# Side chains at a nanobody interface with an anti-sigma factor antagonist

The starting design is a 113-residue nanobody modelled against an anti-sigma factor antagonist from a Leptospiraceae bacterium.

Target: MSSDFNEEAEILSVVIQSGELLAIRLNEDLKMENAPEFFEGFQQALEDTHSTVVVDFSRIRFVDSSGVGILLKCAHSIRNRGGRFRILGLSRALLSVFKLAGLLKIFEVMENEQAQKEYPALFE

Starting nanobody: QVQLVESGGGLVQPGRSLRLSCAASGYTRPFLLMAWYRQAPGKQRELVASIRLYGRTYYADSVKGRFTISRDNGKNTVYLQMNSLKPEDTAVYYCNVQAGQYWGQGTQVTVSS

Modelled complex:
């Protein structure tokens, strides 16, 4: 078996990048120190044909205000071109935080069961 | 198409230093992660070090404290400073970018008396 690159070494993984769909997975908590790097990775993965962006949070447990800010910036840019920005895989704790902050509707947060149906490639 | 060219390998005595360079072409934005791997005869290729766009680094335990990875984002170039070289560091060293998608041809490093 050849050794493989450690996908979790990057700040994000591109899981789906075809047709109108971009699906990315965050590999670490999103904070002030790394929010600009995430934004650069998002911009590099995004193509003009992508109309739906899905961000998978299943590997992270924390997002600070800078992280929320960068996510809002990403969501705004997608919606300005008529697209959809969706988040899935939130931990129970993060879901509660997003709910209290009024972010569930803004990010079109998906329940895990729905996410498995619509984006099975994100689940193994 | 992305092309990677390694340089800086050679034959050196134990305890000496070498600096490897890998220049990437065919891609205009900086890579999120650049890495060095190595493969010794009869062994599997192993990760030596990696560096993220904003400078966060990883080192294999066998090289930690002796090797330093760095990058120049303006030139899309990654470097590996290898100090206190040991015979066990003898290998072909490969540059890698974009999650294992692009590999260089390799540069030989030989450490022997």
């Amino acid at each position: 078996m050849s050794s493989d690159f450690n996908e979790e070494a990057e700040i994000l993984s591109v899981v789906i990048q075809s047709g109108e769909l971009l699906a990315i997975r965050l590999n670490e908590d999103l904070k002030m120190e790394n929010a600009p790097e995430f934004f650069e990775g998002f911009q590099q993965a995004l193509e003009d044909t992508h109309s739906t962006v899905v961000v998978d949070f299943s590997r992270i447990r924390f997002v600070d205000s800078s992280g929320v800010g960068i996510l809002l910036k990403c969501a705004h840019s997608i919606r300005n071109r008529g697209g959809r920005f969706r988040i899935l895989g939130l931990s129970r704790a993060l879901l509660s935080v997003f709910k209290l902050a009024g972010l569930l509707k803004i990010f079109e947060v998906m329940e895990n069961e729905q996410a498995q149906k619509e984006y099975p490639a994100l689940f193994e | 198409q992305v092309q990677l060219v390694e340089s800086g390998g050679g034959l050196v005595q134990p305890g000496r230093s070498l600096r490897l360079s890998c220049a990437a072409s065919g891609y205009t934005r900086p890579f999120l992660l650049m890495a060095w791997y190595r493969q010794a005869p009869g062994k599997q290729r192993e990760l030596v070090a990696s560096i993220r766009l904003y400078g966060r680094t990883y080192y294999a335990d066998s090289v930690k404290g002796r090797f330093t990875i760095s990058r120049d984002n303006g030139k899309n170039t990654v470097y590996l400073q290898m100090n206190s070289l040991k015979p066990e560091d003898t290998a072909v060293y490969y540059c890698n970018v974009q999650a294992g998608q692009y590999w260089g041809q390799g540069t030989q490093v030989t450490v022997s008396s």

Both chains are numbered sequentially, without an antibody numbering scheme. The binder's CDR1 lies along the target helix carrying E40, G41 and Q44, while CDR2 reaches target E28, P36 and E37. CDR3 and framework Y37 meet the target's N-terminal loop. Every structure and binding effect here, however plausible, is computed rather than measured.

Each variant makes one or more swaps in the reference, the best binder so far.

## 1. R52K and R56K

Problem: Binder R52 forms salt bridges with target E28 and E37, hydrogen-bonds to the A9 backbone and touches I11. Binder R56 also pairs with E28. Is predicted binding tighter or looser after R52K and R56K?

Solution: Much looser, with no reliable pose. Lysine keeps the charge, so arginine's broader hydrogen-bonding group probably matters at one or both positions.

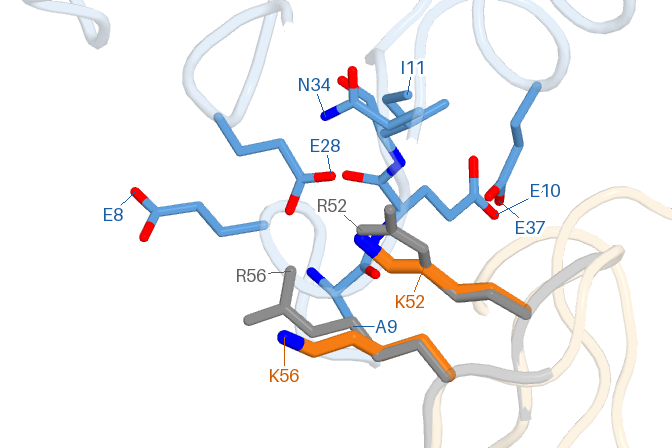
R52K and R56K (old side chains gray, new orange) are overlaid on the earlier pose near target A9, E28 and E37 (blue). These views use one predicted model apiece and draw its polar contacts as dashes; some don't hold up in repeat predictions, and the text doesn't count them.

## 2. A99V

Problem: Binder A99 rests on target F5, and its backbone hydrogen-bonds to E10. Can A99V be regarded as beneficial for predicted engagement?

Solution: No, it is detrimental, and the placement becomes uncertain. Branched valine may crowd the close backbone approach.

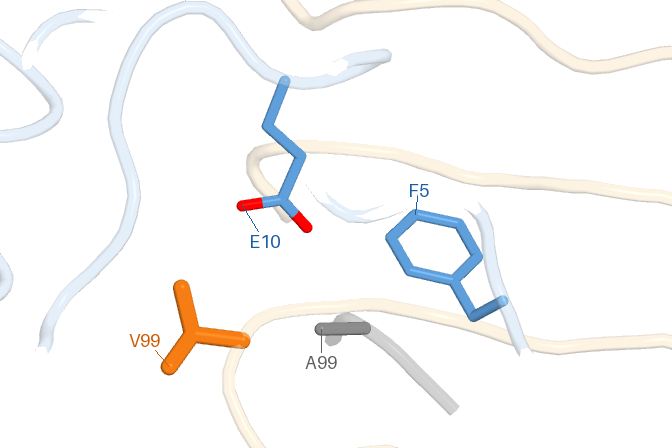
A99V is overlaid on the earlier pose beside target F5 and E10.

## 3. Y27T, L32N and N96V

Problem: Binder Y27 grazes target Q44, L32 lies against G41, and N96 has no lasting contact. Would Y27T, L32N and N96V be a predicted gain or loss?

Solution: A large loss, without a dependable pose. Polar asparagine may suit the surface at G41 poorly, but the three swaps cannot be separated.

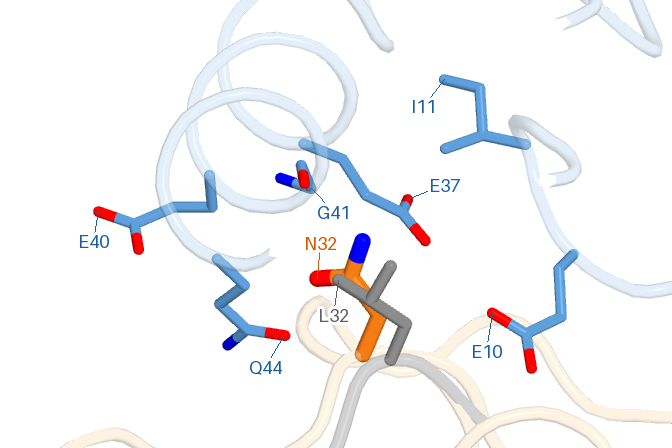
L32N appears near target E37, E40 and G41.

## 4. R52H

Problem: Binder R52 links target A9, I11, E28 and E37. Does the model bind tighter or looser after R52H?

Solution: Far looser, and no convincing pose emerges. Shorter and mostly neutral, histidine probably cannot bridge the two glutamates. This single swap shows that R52 matters in its own right.

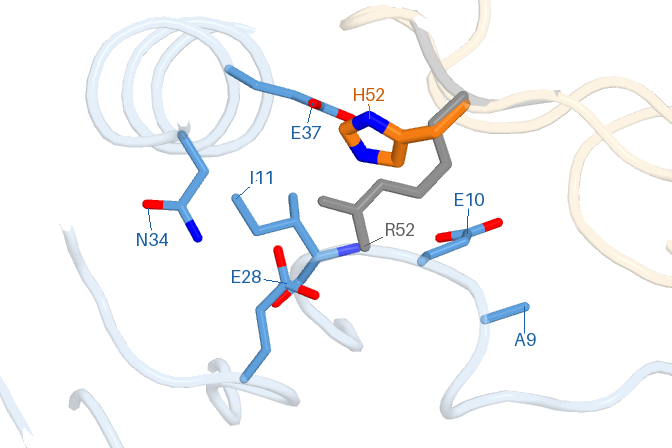
R52H is overlaid on the earlier pose among target A9, I11, E28 and E37.

## 5. L32K and G100P

Problem: Binder L32 contacts target G41, and G100 just brushes F5. Are L32K and G100P beneficial for modelled engagement?

Solution: No, they are strongly detrimental, leaving the pose unresolved. Lysine may bury a charge, or proline may distort CDR3.

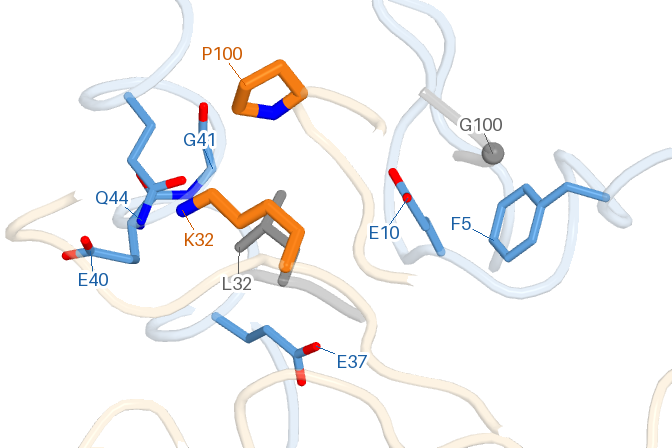
L32K and G100P are overlaid on the earlier pose near target F5 and G41.

## 6. L33R

Problem: Binder L33 sits against target A9 and E10. Is L33R expected to be a gain or a loss for binding?

Solution: A gain, and this variant becomes the reference. The pose shifts, with R33 hydrogen-bonding to the target's E7 backbone and contacting E8 and E10. Binder Y37 gains a hydrogen bond to target E8, while binder L47 and Y58 meet E7. A long, positive hydrogen-bond donor likely suits this acidic loop better than leucine.

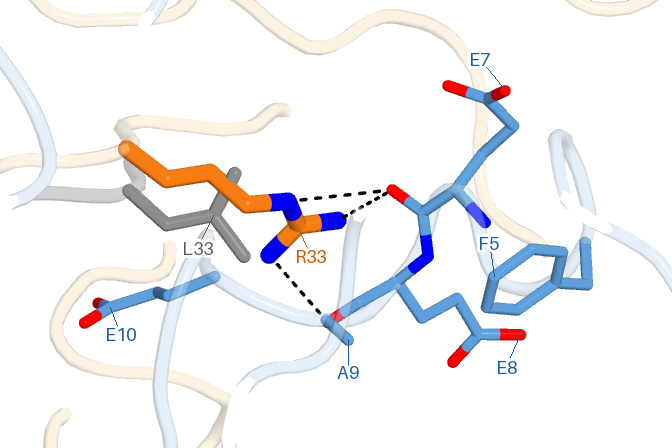
L33R is shown beside target E7, E8, A9 and E10.

## 7. Y27F, R33S and R52P

Problem: In the reference, binder Y27 hydrogen-bonds to target Q44, R33 holds the E7 backbone, and R52 bridges E28 and E37. Is computed binding tighter or looser after Y27F, R33S and R52P?

Solution: Much looser, with no trustworthy placement. A hydroxyl and two arginines vanish together. Losing R52 is a likely contributor, given the earlier R52H result.

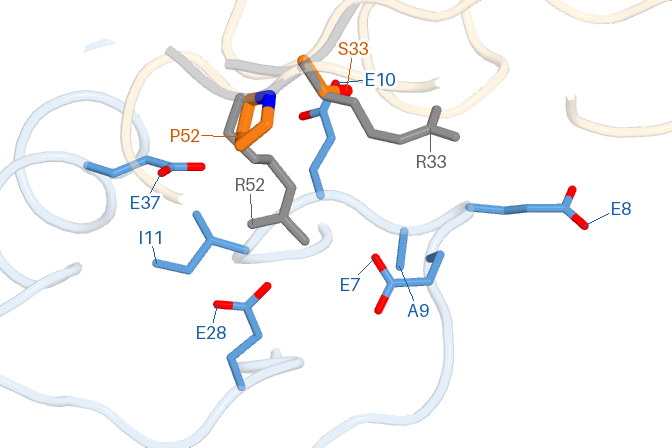
R33S and R52P are overlaid on the earlier pose near target E7, E8, E28 and E37.

## 8. P30V, Q98K and G100K

Problem: Binder P30 and Q98 make backbone hydrogen bonds to target Q44 and E10, respectively, while G100 has no consistent partner. Can P30V, Q98K and G100K be considered beneficial for predicted binding?

Solution: Yes, and all three enter the reference. V30 keeps the Q44 bond and adds packing against target E40. K100 forms a salt bridge with target E8, while K98 only skims E10. Extra packing and complementary charge could both help, though no swap is isolated.

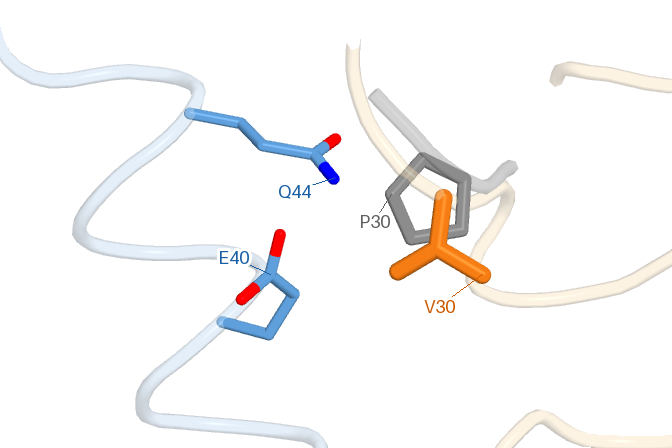
P30V is shown with target E40 and Q44.

## 9. L53Y and Q101K

Problem: Binder L53 leans on target E40, and Q101 makes no steady contact. Would L53Y and Q101K bring a modelled gain or loss?

Solution: A loss. Y53 contacts target P36 and E37 instead of E40, and K101 finds no partner. Leaving E40 may cost something, but either swap could be responsible.

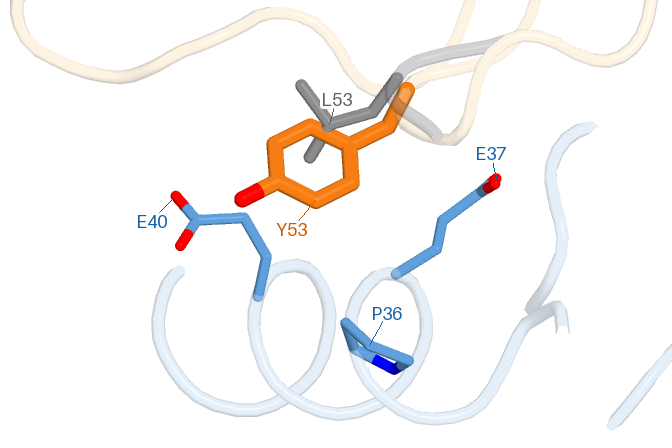
L53Y appears beside target P36, E37 and E40.

## 10. Y54P and A99V

Problem: Binder Y54 covers target P36 and E37, while A99 touches E10 and bonds to it through the backbone. Is predicted binding tighter or looser after Y54P and A99V?

Solution: Far looser, and the pose is uncertain. A99V is already unfavorable alone in the starting design, so this result need not count against proline.

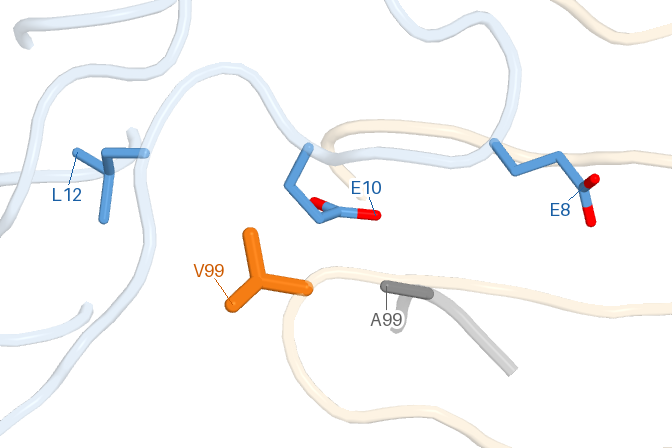
A99V is overlaid on the earlier pose near target E8, E10 and L12.

## 11. L53Y and Y54P

Problem: Binder L53 contacts target E40, and Y54 contacts P36 and E37. Are L53Y and Y54P together beneficial for computed engagement?

Solution: Yes, and the pair joins the reference. Y53 stays on target E40, and P54 rests on P36. Binder R52 adds a hydrogen bond to the target's E7 backbone, and binder R56 adds a salt bridge with E37. Proline may shape CDR2 or make room for the neighboring tyrosine. Each swap also occurs in a losing variant, so its partners evidently matter.

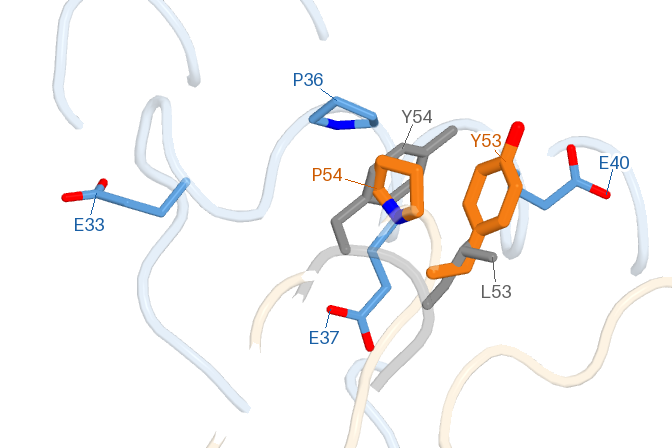
L53Y and Y54P are shown against target P36, E37 and E40.

## 12. R33N and P54L

Problem: Binder R33 engages target E8 and the E7 backbone, while P54 touches P36. Would R33N and P54L be a predicted gain or loss?

Solution: A large loss. The pose shifts, leaving N33 in faint contact with target E10, G41 and Q44. Binder L54 and Y53 meet target E37, but binder V30 loses E40 and binder Y37 loses E8. Short, neutral asparagine probably cannot hold the acidic loop, though removing proline may contribute.

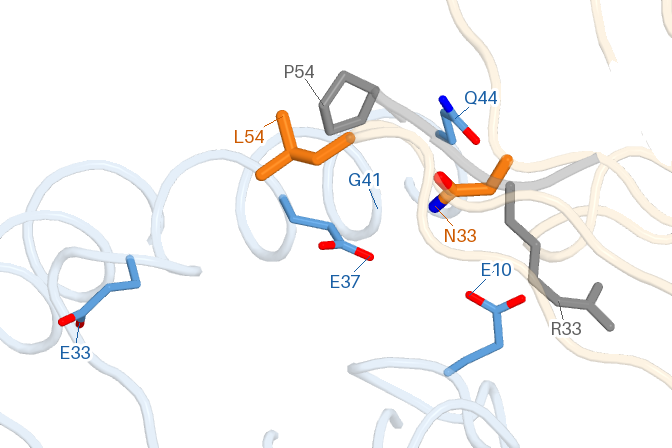
R33N and P54L appear near target E10, E37, G41 and Q44, with the old binder overlaid on the new pose.

## 13. V30S

Problem: Binder V30 touches target E40 and makes a backbone hydrogen bond to Q44. Is binding expected to be tighter or looser after V30S?

Solution: Neither, really, so the reference keeps valine. S30 retains the Q44 bond but loses the packing, and binder R29 loses its salt bridge with target E40. Those E40 contacts appear dispensable here.

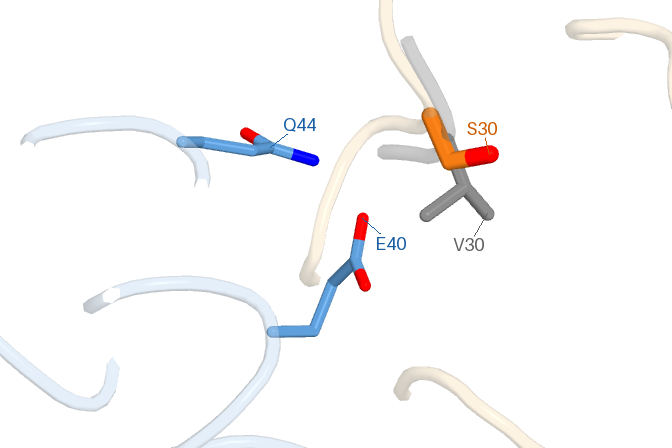
V30S is shown beside target E40 and Q44.

## 14. L32G, Y53V and K100R

Problem: Binder L32 now nestles against target E37, E40 and G41. Binder Y53 contacts E40, and K100 pairs with E8. Can L32G, Y53V and K100R be regarded as beneficial for modelled binding?

Solution: No, they are highly detrimental, and no credible pose results. Arginine preserves the charge, so lost packing at 32 and 53 is a plausible, unproven cause.

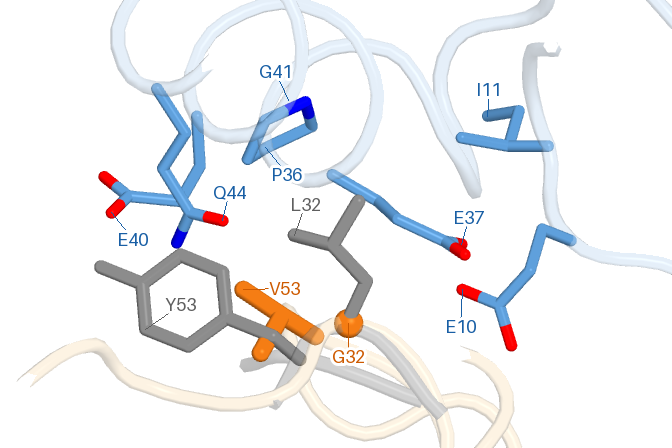
L32G and Y53V are overlaid on the earlier pose near target E37, E40 and G41.

## 15. L32F

Problem: Binder L32 fits against target E37, E40 and G41. Is L32F a computed gain or loss for binding?

Solution: A large loss, with no reliable placement. Phenylalanine is also hydrophobic, so its larger, rigid ring probably fits poorly where glycine lets leucine approach the helix.

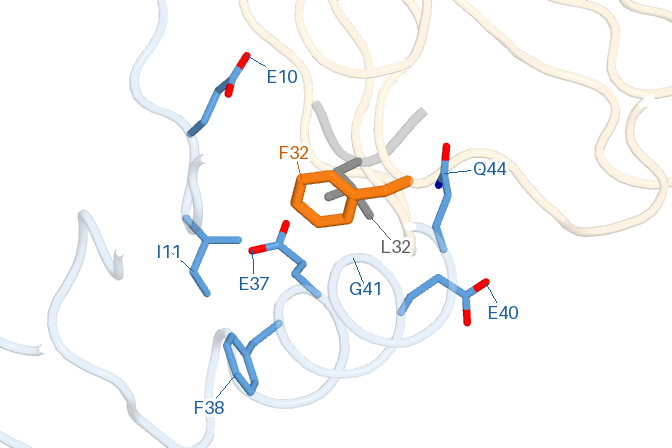
L32F appears among target I11, E37, E40 and G41.

## 16. R52E and Y58G

Problem: Binder R52 now forms salt bridges with target E7 and E37 and hydrogen-bonds to the E7 and A9 backbones. Binder Y58 lies against E7. Is predicted binding tighter or looser after R52E and Y58G?

Solution: Much looser, with the pose unresolved. Glutamate likely repels the target's acidic side chains, while glycine removes a packing surface.

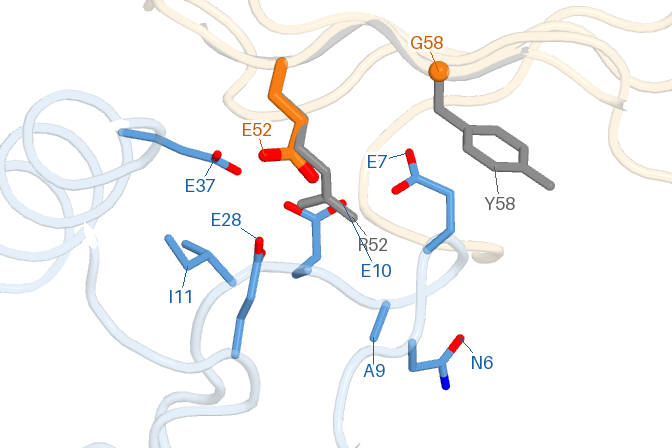
R52E and Y58G are overlaid on the earlier pose near target E7, A9 and E37.

## What the predictions favor

The best design is variant 11, carrying P30V, L33R, L53Y, Y54P, Q98K and G100K. Its interface is confidently modelled, and its predicted binding is far better than that of the start.

Final nanobody: QVQLVESGGGLVQPGRSLRLSCAASGYTRVFLRMAWYRQAPGKQRELVASIRYPGRTYYADSVKGRFTISRDNGKNTVYLQMNSLKPEDTAVYYCNVKAKQYWGQGTQVTVSS

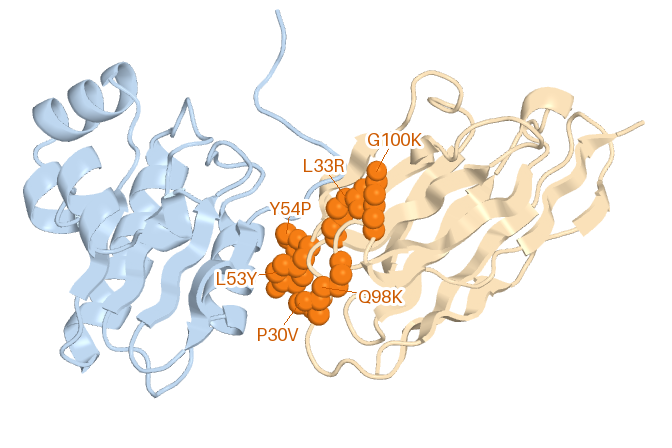
The final complex shows the target in pale blue, the binder in pale orange and side chains changed from the start as orange spheres.

The predictions favor long, positive side chains facing the target's glutamates. Binder R52 joins the target's N-terminal loop to E37, and every variant replacing it fares far worse. Binder R33 holds target E7 and E8, supported by framework Y37, L47 and Y58. Binder R56 pairs with target E28 and E37, and K100 with E8.

Along the target helix, shape appears to matter: the models favor binder L32 against G41, and binder Y53 and P54 together against E40 and P36. Binder position 30 accepts valine or serine, both keeping the backbone bond to target Q44. Small alanine suits binder position 99, beside target E10.

The changes to avoid are replacing R52, enlarging L32 to phenylalanine and putting valine at 99. Short side chains at 33, and polar residues or glycine at 32, also look unfavorable, although those appear only alongside other swaps.